A binder at this site on the glutaredoxin domain-containing protein from Alcanivorax faces a mixed surface, where helices and strands set aliphatic and aromatic side chains among acids, amides, serines and an arginine. The chemical problem is to cover the nonpolar groups without depriving their polar neighbors of partners. The binder is a nanobody of 124 residues. Every structure, and every gain, loss or tie reported here, is a computational estimate rather than a measurement.

Target sequence: MKRLVTKWKRWFQGSDSPALGRSPAQQRTLDQAGENLTLFFFPSCPFCRKVLREIEHMQLTIECRNIRQDVGARDALKAGGGRTTVPCLLISEGEQVQWLYESSDIVRFLRAWSASVLSG

Starting nanobody: QVQLVESGGGLVQAGGSLRLSCAASRRTSLFLGMAWFRQAPGKEREFVAKISWFAAFTTYGDSVKGRFTISRDNAEYLVYLQMDSLKPEDTAVYYCAAEAFIPGLNSGEEYRYWGQGTQVTVSS

Co-folded model of the target and the binder:
Amino acid sequence: MKRLVTKWKRWFQGSDSPALGRSPAQQRTLDQAGENLTLFFFPSCPFCRKVLREIEHMQLTIECRNIRQDVGARDALKAGGGRTTVPCLLISEGEQVQWLYESSDIVRFLRAWSASVLSG
Amino acid sequence: QVQLVESGGGLVQAGGSLRLSCAASRRTSLFLGMAWFRQAPGKEREFVAKISWFAAFTTYGDSVKGRFTISRDNAEYLVYLQMDSLKPEDTAVYYCAAEAFIPGLNSGEEYRYWGQGTQVTVSS
Repeated sequence: MKRLVTKWKRWFQGSDSPALGRSPAQQRTLDQAGENLTLFFFPSCPFCRKVLREIEHMQLTIECRNIRQDVGARDALKAGGGRTTVPCLLISEGEQVQWLYESSDIVRFLRAWSASVLSG
Repeated sequence: QVQLVESGGGLVQAGGSLRLSCAASRRTSLFLGMAWFRQAPGKEREFVAKISWFAAFTTYGDSVKGRFTISRDNAEYLVYLQMDSLKPEDTAVYYCAAEAFIPGLNSGEEYRYWGQGTQVTVSS
């Protein structure tokens, strides 16, 4: 159950990402920071696809939980975020969590977050 | 509304040390980073140090590199500036600032939240 993490990005991102101007060290830093993020989605949702396409384009490694195949994910989203609306990005920092809805906000967050992580 | 509060300023002799703290009062914004700036009388505000929130990446102004250290408390929105080997030219009001993501708003400014400042005076 906990092993239903999206493996697609991991295999795709096994090498350097020079097209994005990233060194291997920068990519490792970004991958580590991405462990704080979890995307709640389902595959047929157009707004979820918008976020997933951005994650792919930016070569991010983010856990993705399908709320229509994983009842635990749907329950966690409802209990923590307050609604089962997707896409939703769970942002964890130690014991603190924040739930970010709306695909356009999520895309803007990922862009600002990755820039901040890489530039310090 | 996020409120940043600095503390730890004071009077210290040259060569001495001080540690500043910056605490955030609310958690409704997603912080991307926090920074220290300083401003001496009659001078422009100067960048001192920055720490990214989701990585341990730090950046320092040239005038303080090797002498100042920025760090954060893992459990709190709390950031420290350790200032060692202080010089009279470090005398200034030190400001804490936060870069935050606000849902529904375009990011137009790098630092949206500022503290009111804490005075650091280094005597010769």

Numbering is sequential along each chain and follows no antibody scheme. Residues belong to the binder unless marked as the target's.

At the start, L30 in CDR1 lies against target I91, Q98 and F109, and L32 against target A112 and W113. In CDR2, F54 meets target N36, I91 and W113. In CDR3, F101 spans target L100, D105, R108 and F109, while the G104 backbone hydrogen-bonds to target D105.

## Step 1: E99 in CDR3

E99→A is predicted to bind far more loosely than the running best, here the starting design. The glutamate only grazes target S116, yet with alanine no reliable complex emerges. So slight a contact does not explain the loss; the side chain may help to organize the loop.

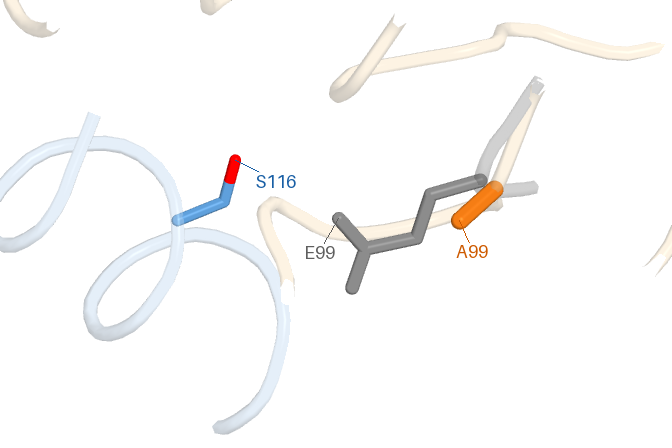
E99→A near target S116, laid onto the earlier pose, with the old side chain gray, the new one orange and target residues blue. Each close-up shows one of several predicted models, with close polar atoms joined by dashes; the text follows the consensus of the predictions, so the two can differ.

## Step 2: L32 in CDR1

The modeling suggests that L32→E greatly loosens binding. Leucine rests on target A112 and W113, with its backbone bonded to target S116; the variant has no dependable pose. A carboxylate is costly to strip of water, and this nonpolar patch probably offers little in return.

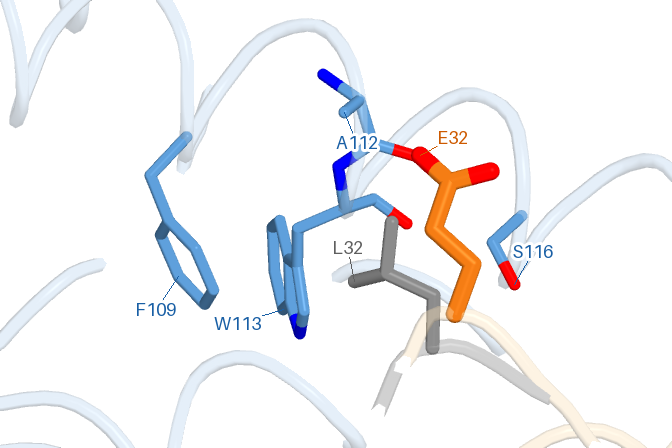
L32→E laid onto the earlier pose, beside target F109, A112, W113 and S116.

## Step 3: S52 in CDR2 and E110 in CDR3

For S52→N with E110→V, the prediction is improved binding. Serine barely reaches target S116, whereas the longer asparagine hydrogen-bonds to both its backbone and its side chain. L32 and E99 also gain contacts with that residue. Position 110 makes no lasting contact in either form, so the amide is the likelier cause, though it is not tested alone. Both mutations enter the running best.

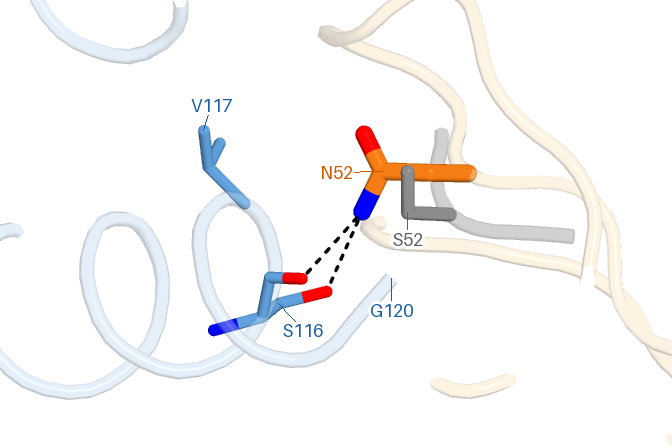
S52→N beside target S116, V117 and G120.

## Step 4: N106 in CDR3

In the N106→G variant, predicted recognition is about equal to that of the running best. Both residues merely brush target R108, so the amide appears to contribute little in this arrangement. N106 stays.

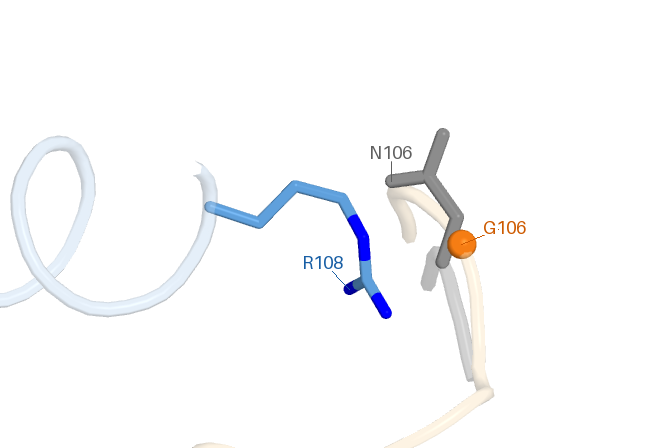
N106→G near target R108.

## Step 5: T28 in CDR1

The binder is altered by T28→M, and its modeled grip loosens. Threonine's faint contacts with target Q96 and Q98 disappear, and methionine finds no replacement. A small polar residue may suit this exposed edge better, but the contacts say little.

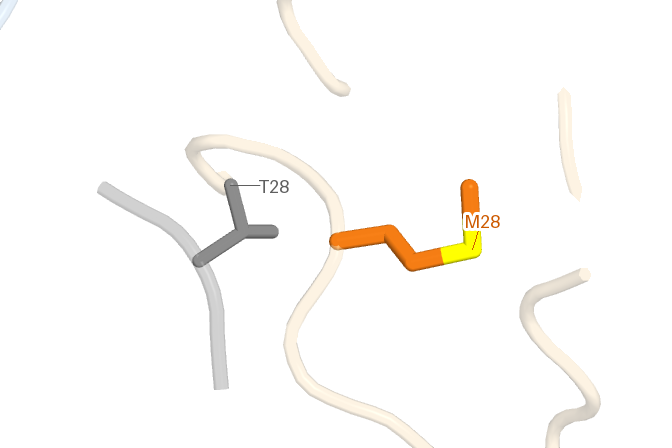
T28→M, with the old binder laid onto the new pose and no target residue close enough to draw.

## Step 6: S29 in CDR1 and F101 in CDR3

The variant with S29→H and F101→M is predicted to be a far weaker binder than the running best. No credible pose remains. Methionine replaces a flat ring that covers target L100, D105, R108 and F109, while histidine adds bulk where serine just reaches target Q98. Either could be responsible.

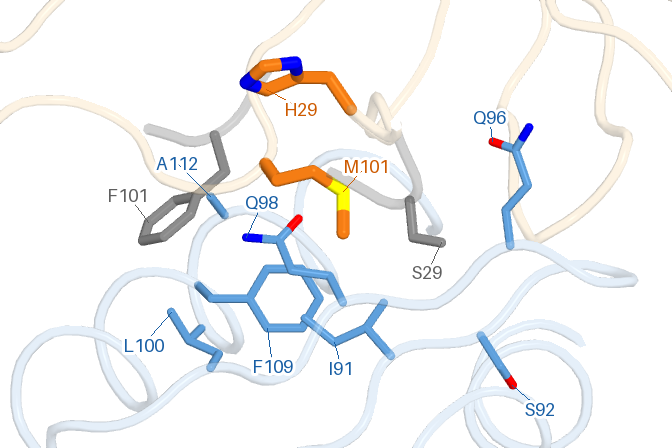
F101→M and S29→H with target I91, Q98, L100, F109 and nearby residues.

## Step 7: L30 and L32 in CDR1, N52 in CDR2

Together, L30→H, L32→M and N52→S are expected to make binding far looser, and the complex cannot be placed with confidence. Histidine brings polarity to the patch around target I91 and F109, methionine replaces the branched leucine on target W113, and serine removes the amide bonded to target S116. The starting design holds a modeled pose with that serine, which casts suspicion on the leucine replacements.

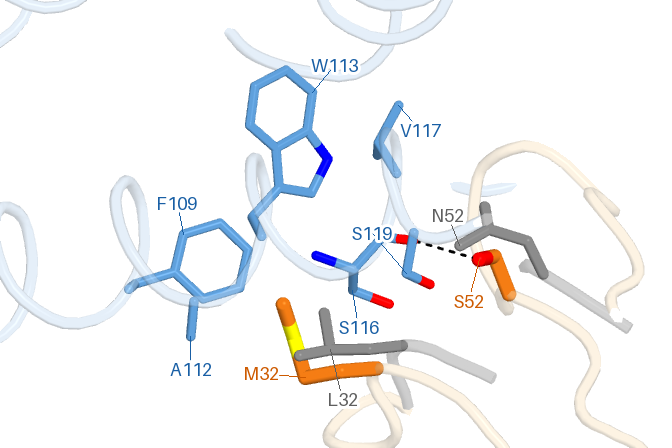
L32→M and N52→S with target F109, A112, W113, S116, V117 and S119.

## Step 8: R27 in CDR1 and N52 in CDR2

The modeled complex suggests that R27→S with N52→F loosens binding greatly. Position 27 loses a marginal contact with target Q96. Phenylalanine leans on target S116 but cannot make the amide's hydrogen bonds. L32 also loses its backbone bond there, and F54 leaves target W113 while gaining contacts with target N36 and S92. The ring may be displacing its neighbors.

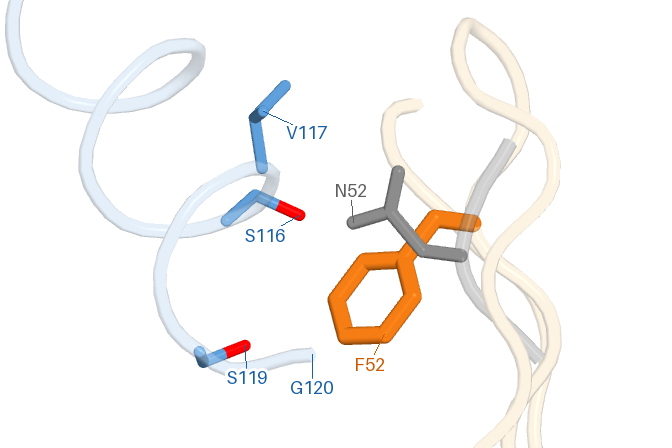
N52→F beside target S116, V117, S119 and G120.

## Step 9: G104 in CDR3

For G104→T, the computed result is impaired binding. The backbone bond to target D105 disappears and F101 slips off target L100 and D105, although P103 gains a backbone bond to target R108. Threonine branches next to the backbone, which may distort this turn.

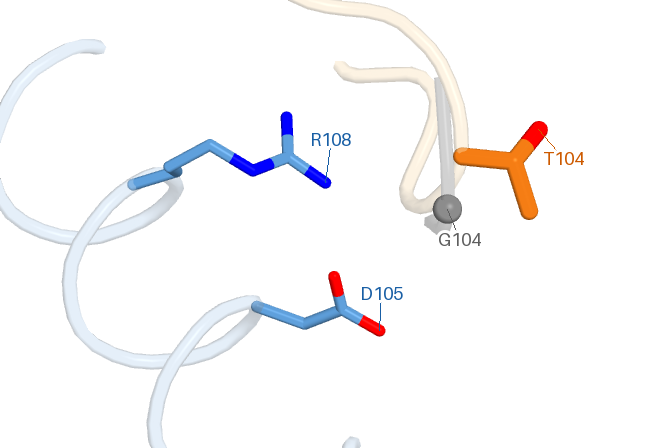
G104→T near target D105 and R108.

## Step 10: S29 in CDR1, G104 and L105 in CDR3

With S29→G, G104→S and L105→G, predicted recognition improves over the running best. G29 forms a backbone hydrogen bond to target Q98, where serine hardly touched. The unbranched S104 keeps the bond to target D105, and position 105 switches its backbone bond from target R108 to that same aspartate. The backbones of N106, S107 and G108 join in.

Glycine's flexibility plausibly lets the loop curl around the carboxylate, a good acceptor for backbone NH groups. The gain comes despite lost contacts of F54 with target N36, E99 with target S116 and F101 with target L100. All three mutations are carried forward and share the credit.

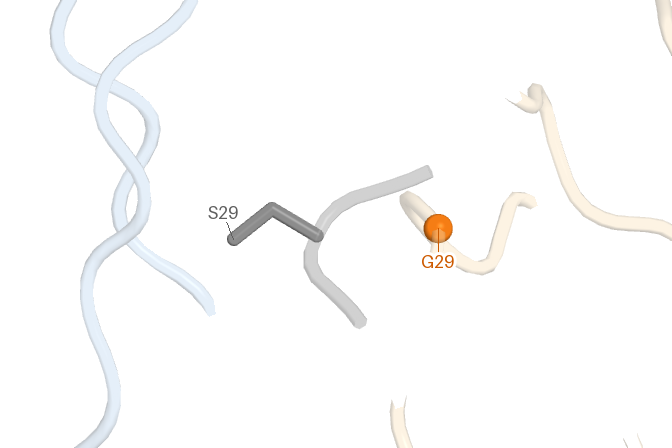
S29→G, with the old binder laid onto the new pose and no target residue within drawing range.

## Step 11: N106 in CDR3

The binder now receives N106→D, and its predicted grip loosens sharply. Positions 105, 106 and 107 all lose their backbone bonds to target D105. Since glycine was tolerated here in the earlier loop, the added charge is a likelier culprit than the missing amide: one carboxylate would repel the other.

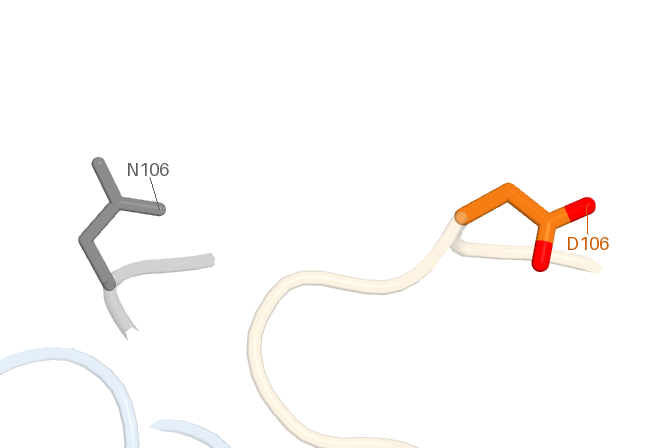
N106→D, with the old binder laid onto the new pose and no target residue near enough to show.

## Step 12: F54 in CDR2 and F101 in CDR3

The variant with F54→Q and F101→I is expected to bind far more weakly, and yields no trustworthy pose. F54 covers target I91, E93, F109 and W113, and F101 covers target D105, R108 and F109. A polar amide and a compact branched chain probably cannot replace these broad rings, though their separate costs are unknown.

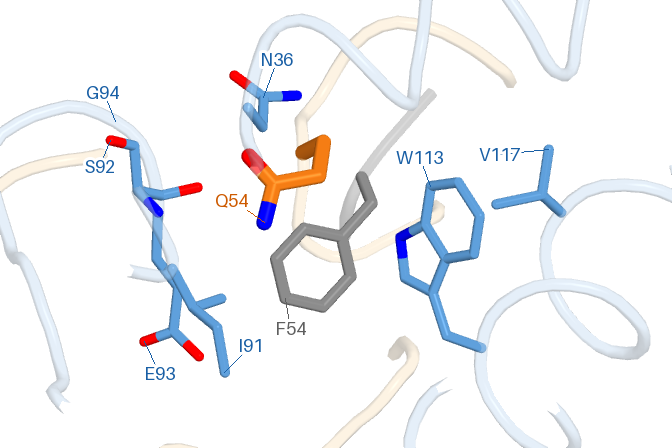
F54→Q laid onto the earlier pose, among target I91, E93, W113 and their neighbors.

## Step 13: F101 in CDR3

F101→G is predicted to bind more loosely than the running best. Glycine only skims target R108, F109 and A112; P103 leaves target L100, and S104 loses its bond to target D105. The ring thus seems both to fill space and to position the loop. A pose survives, so the ring's absence alone may not explain the failures in steps 6 and 12.

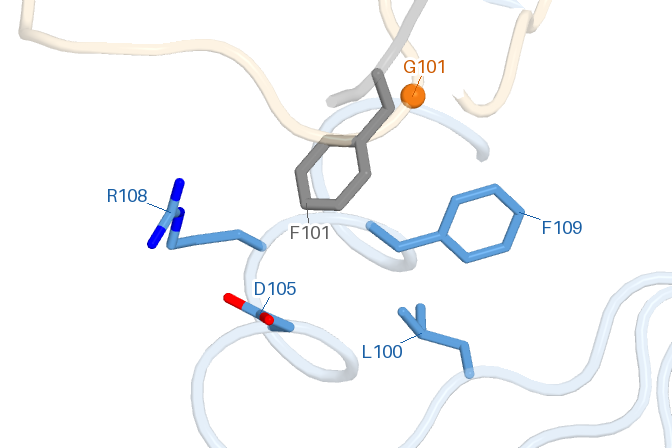
F101→G beside target L100, D105, R108 and F109.

## Step 14: G105 and N106 in CDR3

The modeled complex suggests that G105→R with N106→D loosens binding greatly. R105 turns its backbone bond toward target R108, and positions 105 through 108 all release target D105. The salt bridge from E109 to target R108 also breaks. N106→D is already damaging alone, and a neighboring positive charge does not rescue it.

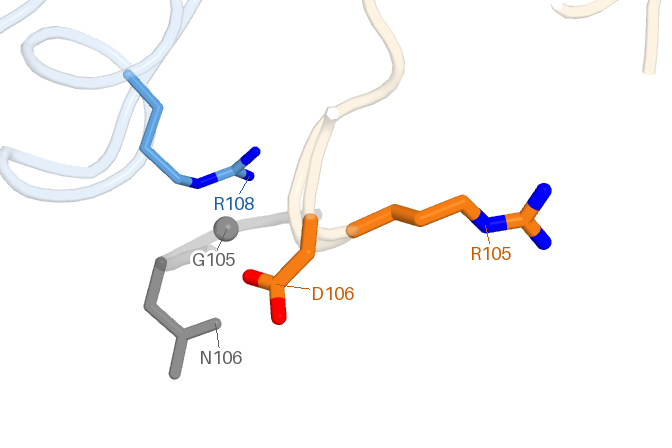
G105→R and N106→D near target R108, with the old binder laid onto the new pose.

## Step 15: G29 and L32 in CDR1, W53 in CDR2

For G29→Q, L32→S and W53→Y, the prediction is severely impaired binding, with no settled pose. Glutamine may constrain the backbone that bonds to target Q98, serine offers little cover for target A112 and W113, and tyrosine puts a smaller ring against target E93. The effects cannot be separated.

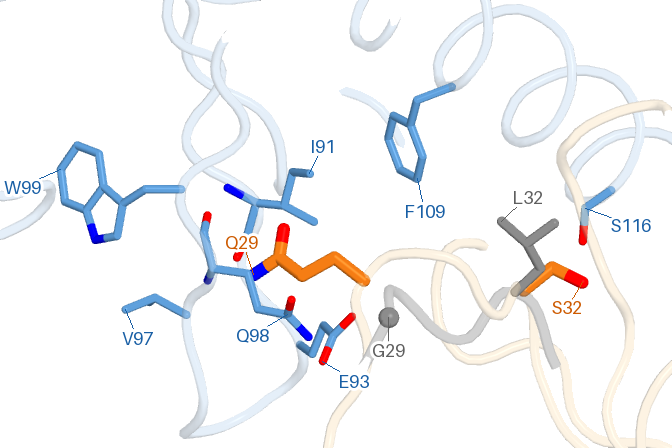
L32→S and G29→Q laid onto the earlier pose, with target Q98, F109, S116 and nearby residues.

## Step 16: N52 in CDR2 and P103 in CDR3

With N52→I and P103→L, predicted recognition is far poorer, and the binder's placement is uncertain. N52 by now only grazes target S116 and V117, so lost hydrogen bonds are an unlikely explanation. Isoleucine may fit badly there, or leucine may relax a turn that proline holds against target L100.

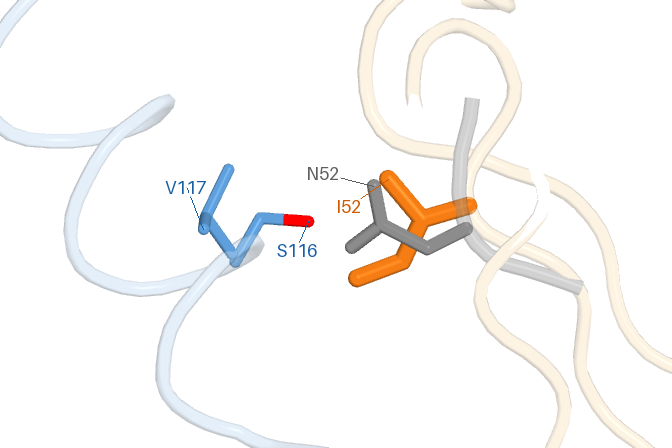
N52→I laid onto the earlier pose, near target S116 and V117.

## Step 17: F31 in CDR1 and F54 in CDR2

The binder is altered by F31→W and F54→M, and its computed grip loosens markedly. Either ring at position 31 scarcely reaches target E93. Methionine keeps contact with target I91 and E93 but misses target F109 and W113, and the backbone bonds of G29 and L32 vanish. A new salt bridge from R27 to target E93 does not compensate. Lost aromatic packing is a plausible cause.

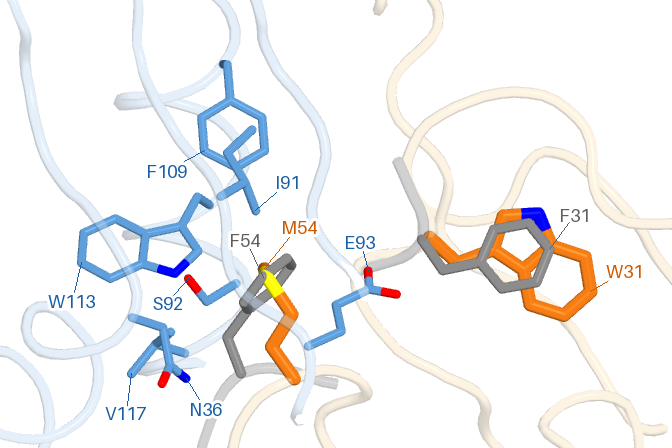
F54→M and F31→W with target I91, E93, F109, W113 and their neighbors.

## Step 18: L30 in CDR1

The L30→I variant is predicted to be a stronger binder than the running best, and replaces it. Both isomers lie against target I91, Q98, L100 and F109, so the contacts do not explain the gain. Isoleucine's branching may fit the patch more closely or stiffen the loop.

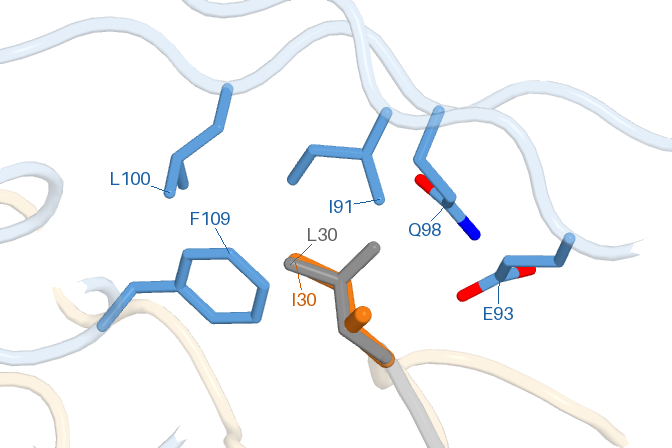
L30→I with target I91, E93, Q98, L100 and F109, the old binder laid onto the new pose.

## What the predictions favor

The best design overall carries S29→G, L30→I, S52→N, G104→S, L105→G and E110→V. It is predicted to bind far better than the start, with a confidently modeled interface.

Final nanobody: QVQLVESGGGLVQAGGSLRLSCAASRRTGIFLGMAWFRQAPGKEREFVAKINWFAAFTTYGDSVKGRFTISRDNAEYLVYLQMDSLKPEDTAVYYCAAEAFIPSGNSGEVYRYWGQGTQVTVSS

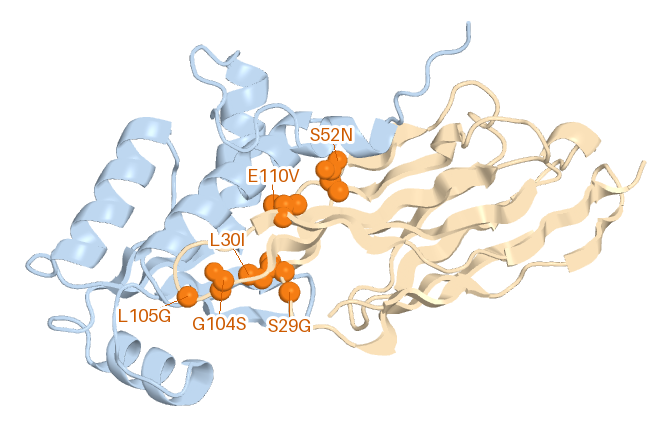
The final complex, target pale blue and binder pale orange, with side chains that differ from the start as orange spheres.

The predictions favor nonpolar cover for the target's I91, L100, F109, A112 and W113. This comes from branched aliphatic residues at binder positions 30 and 32, phenylalanines at 54 and 101, and proline at 103. The evidence is most direct for 30, 32 and 101, each of which is mutated alone.

The target's polar groups are met largely by backbone. Small residues at 104 and 105 accompany a loop that surrounds target D105, while G29 can reach target Q98 and L32 bonds to target S116. At the rim, E109 pairs with target R108, and W53 and Y77 meet target E93. A modest polar side chain appears to suit position 52, although its hydrogen bonds do not persist.

The predictions argue against an acid at 32 or 106, threonine at 104, methionine at 28 and removal of the ring at 101. They also favor keeping E99, whose slight contact with the target understates the computed cost of losing it.